Side-chain swaps in a minibinder against MraZ

The target is the transcriptional regulator MraZ from Eubacteriales: MDNYLYGYRVHKLDAKSRIAIPSHMRSRLGEEFVASLGLGDFISLYPQDQWEELLNNVQNSKLPTEKKKKISMYLVSSADKVNLDSQGRLLISERLKDKVALAGEKEAVVFGNINHIEIWNKAKFEDQVASISKEEVIDIMDELNGIGI

The starting design is a 93-residue minibinder: GINKEEAKEKLIKIAKKMLKEMETVDLKDLLEESQKELEKVFKEYGKNSPKEGEQLQEIFKTLFDSRNEGISDKAVFISVLNMLAIAIAFLSQ

In silico complex, binder last:
Amino acid sequence: MDNYLYGYRVHKLDAKSRIAIPSHMRSRLGEEFVASLGLGDFISLYPQDQWEELLNNVQNSKLPTEKKKKISMYLVSSADKVNLDSQGRLLISERLKDKVALAGEKEAVVFGNINHIEIWNKAKFEDQVASISKEEVIDIMDELNGIGI
Amino acid sequence: GINKEEAKEKLIKIAKKMLKEMETVDLKDLLEESQKELEKVFKEYGKNSPKEGEQLQEIFKTLFDSRNEGISDKAVFISVLNMLAIAIAFLSQ
């Protein structure tokens, strides 16, 4: 349980496009981690081991080869190895800010999603949550219990 | 204090109640009630397993405290249910 990323925080984006990562998430990220576009309208922060596992899972999936290539290109072309500064802040590139509707925003949602962190435009985060049905919640719980996590 | 199996069964009951009531009870009220129930389970479990009880208490407190961040009750609710599934699996080992 101590290896999980969890919780939500609304943190300020400063004038230099830096955002504080919640202190309880920082040790799991490690000294160097990967920032990329997520599989959605958000930035993902992957601990190095989870980044490697993600790429391996895509390559070993039963998806058609052309879909694997598209997913890998999407993830890898935006990926960068980054670290937090001495104050626990991440510098977000202008390119990533633009891609996830964070340009001009003064805050973002920092969300711990078990094996990675997601950084979202607040309105888009709430829209995504509003779209989740009860049936989808039940399916997620059944899937997790079924795989023995 | 309660043991691992008793804690697991109580978490399953709470999760089932949350799922059953999520569309008929105000989520703010359901979260508040669920938080009190979970805190009680982890406190009792912590009497027999202090390290695990403290860890579970901190995780769920962090999730419920997200309500103070201006994030929707639905987001907090889904997060708590997801973590309950993980905790139930952990206690099943």

All structures and binding outcomes here are computed, not measured.

The binder's helix 3 lies along the target's N-terminal stretch, including Met1, Tyr6 and Tyr8, and the following loop reaches target Val10, Phe125 and Glu126. Binder helix 4 spans the N-terminal and C-terminal parts of the site, while helix 1 meets target Lys134, Ile138 and Met141. Each mutant is one swap made on the working design, meaning the best sequence so far.

Following F90E, predicted binding is enhanced. Binder Phe90, on helix 4, rests against target Met1. Glutamate keeps that contact and adds a hydrogen bond to target Tyr4, which a phenyl ring cannot make and which probably explains the gain. Glu90 enters the working design.

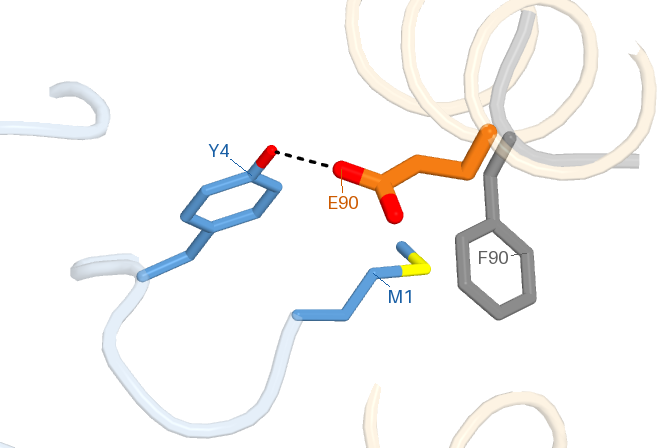
F90E beside target Met1 and Tyr4, with the old side chain gray, the new one orange and target residues blue. In every panel, a dashed line is a polar contact in that particular model; the description keeps to bonds found in a majority of the models.

Relative to the working design, E90I weakens the modelled association. Isoleucine touches target Met1 and Tyr4, and binder Ala75 picks up target Tyr8, but the hydrogen bond to Tyr4 is gone. That polar link seems worth more than extra nonpolar contact, so Glu90 stays.

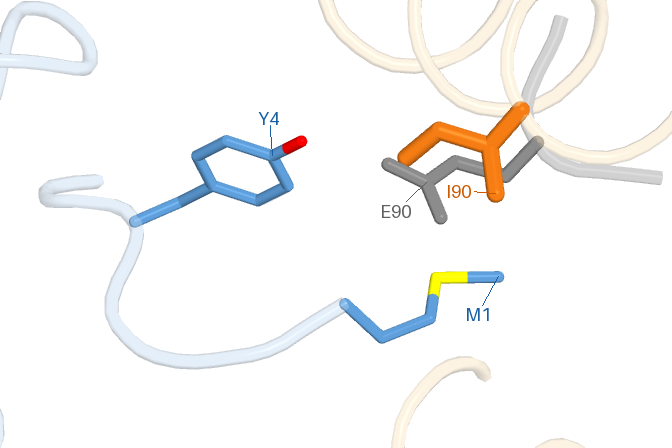
E90I with target Met1 and Tyr4.

Given T62N, the model expects diminished binding. Binder Thr62, on helix 3, leans on target Tyr6. Asparagine does too, and adds side-chain and backbone hydrogen bonds to target Arg9, while binder Leu56 loses target Met1. The new bonds may not repay the cost of desolvating an amide that is also a poor helix former. Thr62 is kept.

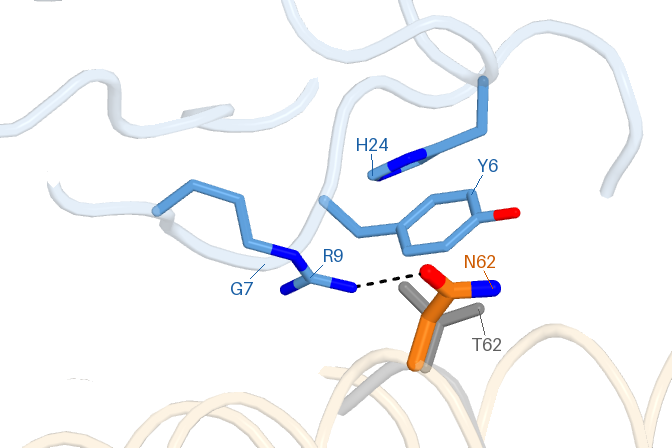
T62N with target Tyr6, Gly7, Arg9 and His24.

Following L63I, computed binding is enhanced. Both side chains at this helix 3 position sit against target Tyr6, but elsewhere binder Ala75 now meets target Tyr8, and binder Ala85 meets target Asn145. Branching closer to the backbone may seat the helices a little differently while keeping a hydrophobic surface against the ring. Ile63 is carried forward.

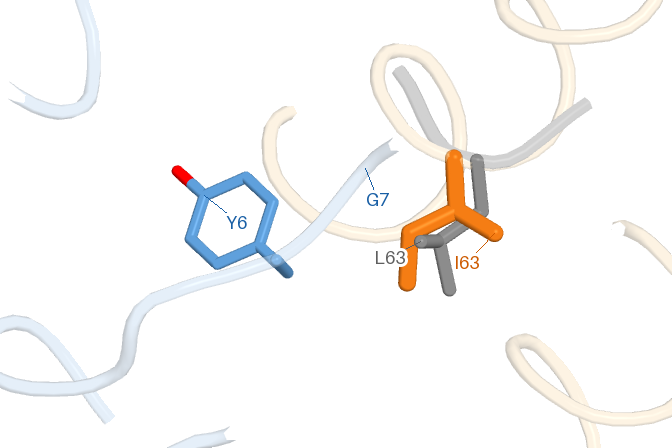
L63I beside target Tyr6 and Gly7.

Relative to the working design, M83D greatly weakens the predicted association. Binder Met83, on helix 4, also lies against target Tyr6. With aspartate there, the binder cannot be placed reliably, so there are no new contacts to read. A likely cause is burying a short, charged group where a flexible nonpolar chain fitted. Met83 stays.

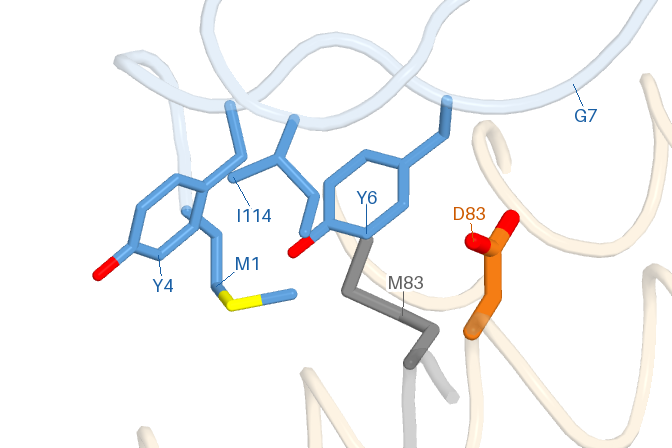
M83D among target Met1, Tyr4, Tyr6, Gly7 and Ile114.

Given S72Q, expected binding is essentially unaltered. Binder Ser72, in the loop before helix 4, hydrogen bonds to target Glu126 through its side chain and backbone. Glutamine bonds to that residue's backbone and touches both it and target Val129. Other packing appears, but hydrogen bonds to target Val10, Lys122 and Lys134 drop out, so gains and losses may cancel. Ser72 is retained.

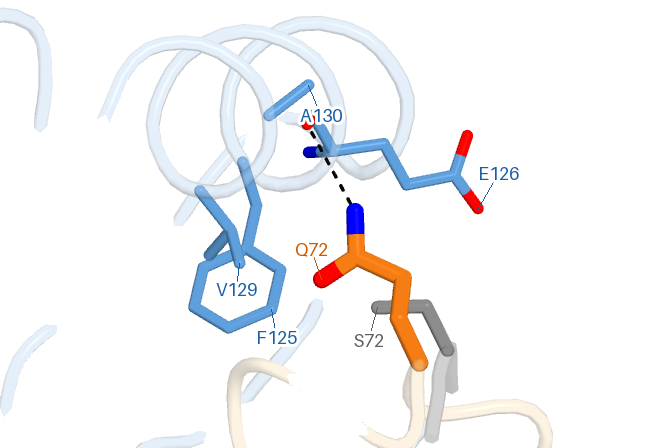
S72Q with target Phe125, Glu126, Val129 and Ala130.

Following A15G, predicted binding is about the same. Binder Ala15, on helix 1, only grazes target Met141, and glycine makes no lasting contact. Binder Leu19 and Gly70 lose some interactions at little apparent cost. The methyl group seems peripheral, and the working design keeps Ala15.

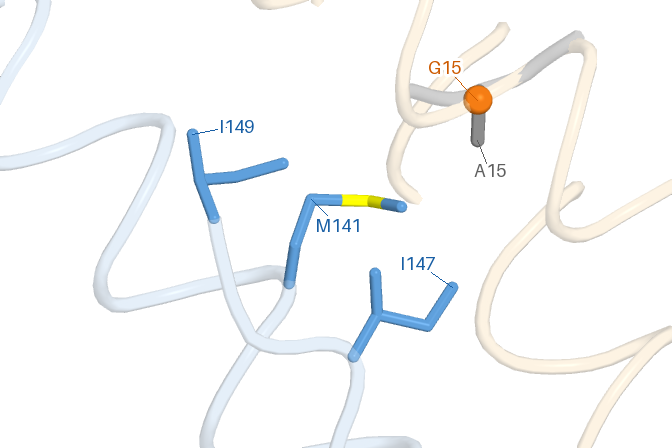
A15G near target Met141, Ile147 and Ile149.

Relative to the working design, E23W weakens the computed association. Binder Glu23, in the loop after helix 1, lies against target Lys134. Tryptophan keeps the contact but removes a negative charge beside that lysine, which is a plausible reason for the drop. Backbone hydrogen bonds to target Lys134 and Lys122 also go, as does a contact with target Ile147, although A15G loses those same bonds with little effect. Glu23 stays.

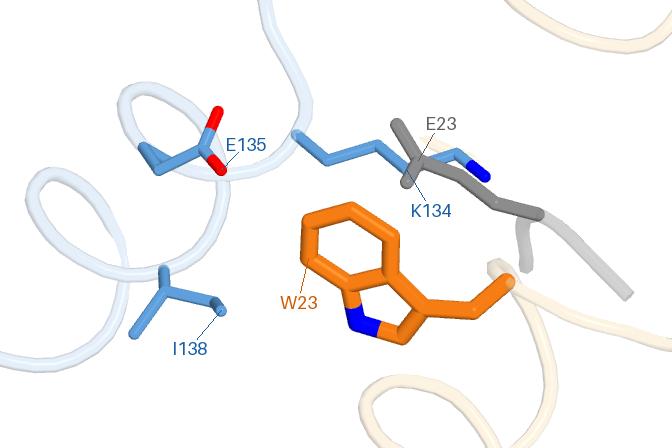
E23W with target Lys134, Glu135 and Ile138.

Given I71S, the model expects sharply diminished binding. Binder Ile71 reaches from its loop into a hydrophobic cluster of target Tyr8, Val10, Val109 and Phe125. The serine mutant yields no trustworthy bound structure. A small hydroxyl side chain would presumably leave that pocket unfilled, and Ile71 is kept.

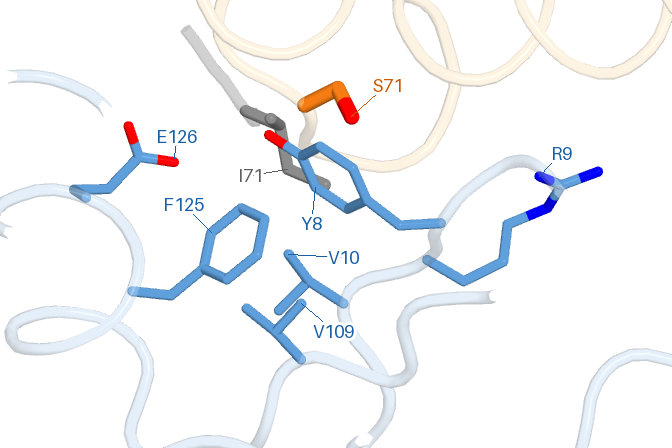
I71S among target Tyr8, Arg9, Val10, Val109, Phe125 and Glu126.

Following I59K, predicted binding is severely reduced. Binder Ile59, on helix 3, nestles against target Met1 and Tyr6, whereas the lysine mutant's placement is uncertain. Lysine probably forces a charge into a nonpolar patch that cannot compensate it. Ile59 remains.

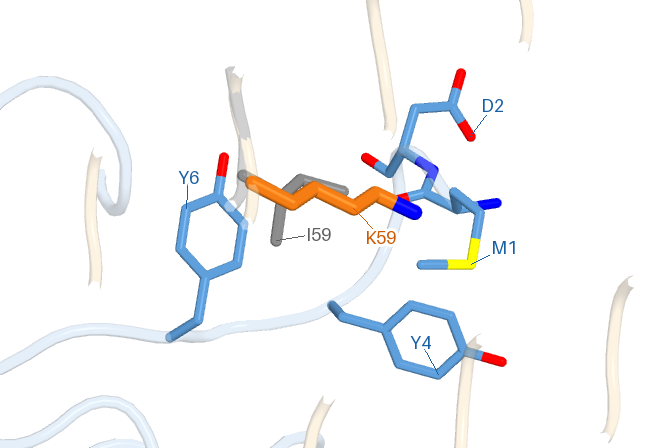
I59K laid onto the earlier design's pose, with target Met1, Asp2, Tyr4 and Tyr6.

Relative to the working design, A89S does not appreciably alter the modelled association. Binder Ala89, on helix 4, just brushes target Asn145, and serine makes similarly faint contact with Leu144 and Asn145. Binder Ile88 loses target Ile147. Both small side chains seem too short to do much here, so Ala89 is left in place.

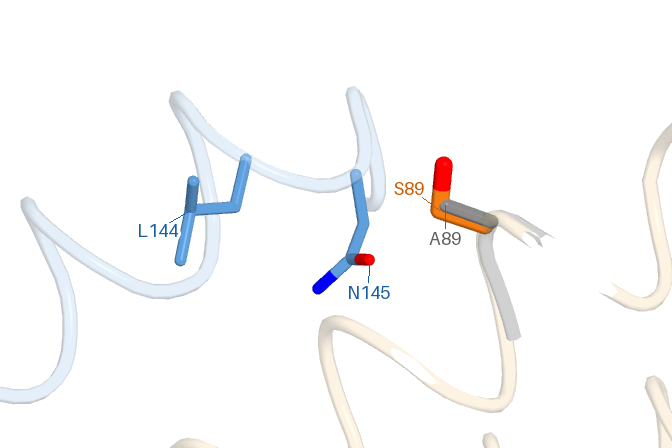
A89S beside target Leu144 and Asn145.

Given L19Y, expected binding is roughly unchanged. Binder Leu19, on helix 1, contacts target Ile138 and Ile149 and makes a backbone hydrogen bond to target Lys134. Tyrosine instead lies along Lys134 and Ile138, and some contacts elsewhere lapse. The ring may supply enough surface to offset this, but Leu19 stays.

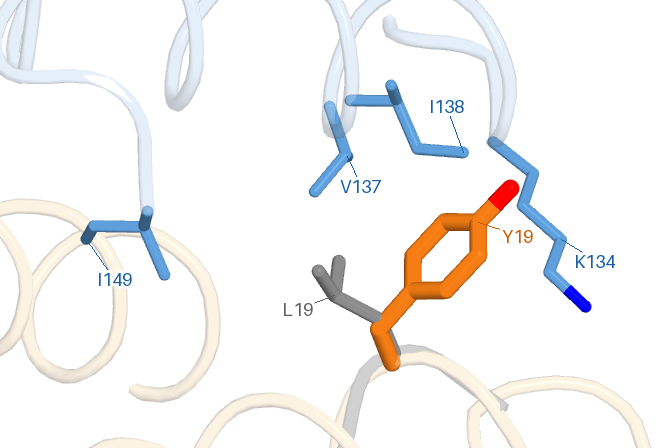
L19Y with target Lys134, Val137, Ile138 and Ile149.

Following L19V, computed binding is again about the same. Valine gives up leucine's contacts and touches target Met141, while target Val137 trades binder Ile78 for Met22. With both a larger and a smaller residue tolerated, this spot appears to accept several shapes of nonpolar surface. The working design is unchanged.

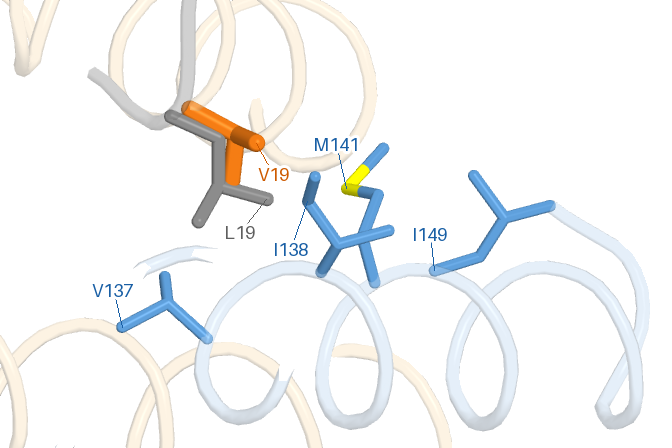
L19V with target Val137, Ile138, Met141 and Ile149.

Relative to the working design, A89K strengthens the predicted association. Lysine settles against target Asn145, which alanine and serine hardly reach. Binder Ile86 gains target Leu144 and Glu90 adds packing against target Tyr4, though binder Ala85 and Ile88 lose packing with target Asn145 and Ile147, respectively. A long, flexible chain with a polar tip probably suits this asparagine. Lys89 is carried forward.

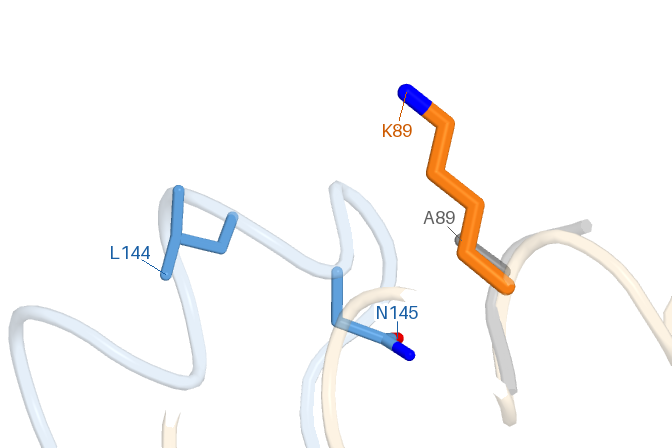
A89K beside target Leu144 and Asn145.

Given K89Y, the model expects diminished binding. Tyrosine only skims target Asn145, and target Leu144 loses binder Asn82 and Ile86 while gaining Ala85. Size alone seems insufficient, perhaps because a rigid ring cannot follow the surface as lysine does. Lys89 stays.

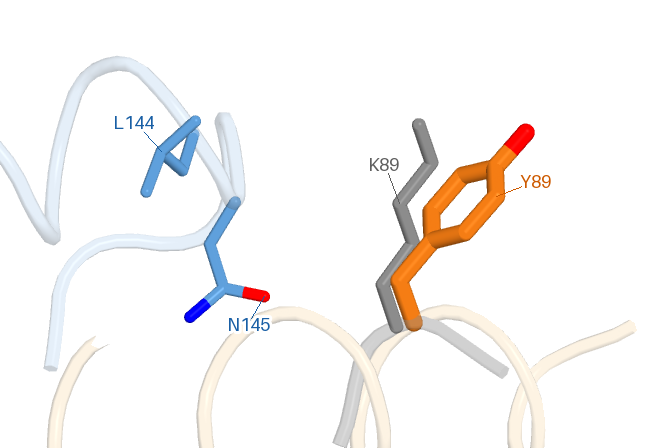
K89Y beside target Leu144 and Asn145.

The best design overall carries F90E, L63I and A89K, and is predicted to bind far better than the start: GINKEEAKEKLIKIAKKMLKEMETVDLKDLLEESQKELEKVFKEYGKNSPKEGEQLQEIFKTIFDSRNEGISDKAVFISVLNMLAIAIKELSQ

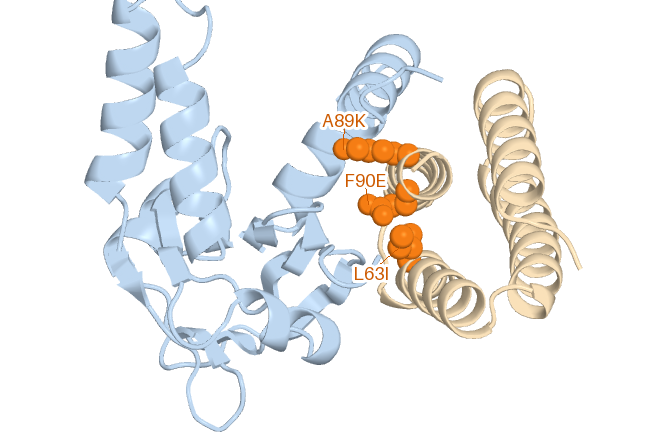
The final complex, with the target pale blue, the binder pale orange and side chains that differ from the start as orange spheres.

Against this target, the predictions favor a hydrophobic core on the binder: Ile71 in the pocket of target Tyr8, Val10, Val109 and Phe125, and Ile59, Ile63 and Met83 around target Tyr6. The charged or small polar swaps tried at binder positions 59, 71 and 83 are the main thing to avoid. Beside target Tyr6, beta-branched residues fare better, with isoleucine over leucine at binder position 63 and threonine over asparagine at 62.

Around that core, the predictions favor long polar side chains: binder Glu90 hydrogen bonding to target Tyr4, Lys89 reaching target Asn145, and Glu23, which forms a salt bridge with target Lys134 in the final model. Aromatic residues do worse at all three positions, as does isoleucine at 90. Binder positions 15, 19 and 72 tolerate the swaps tried, with no clear predicted gain.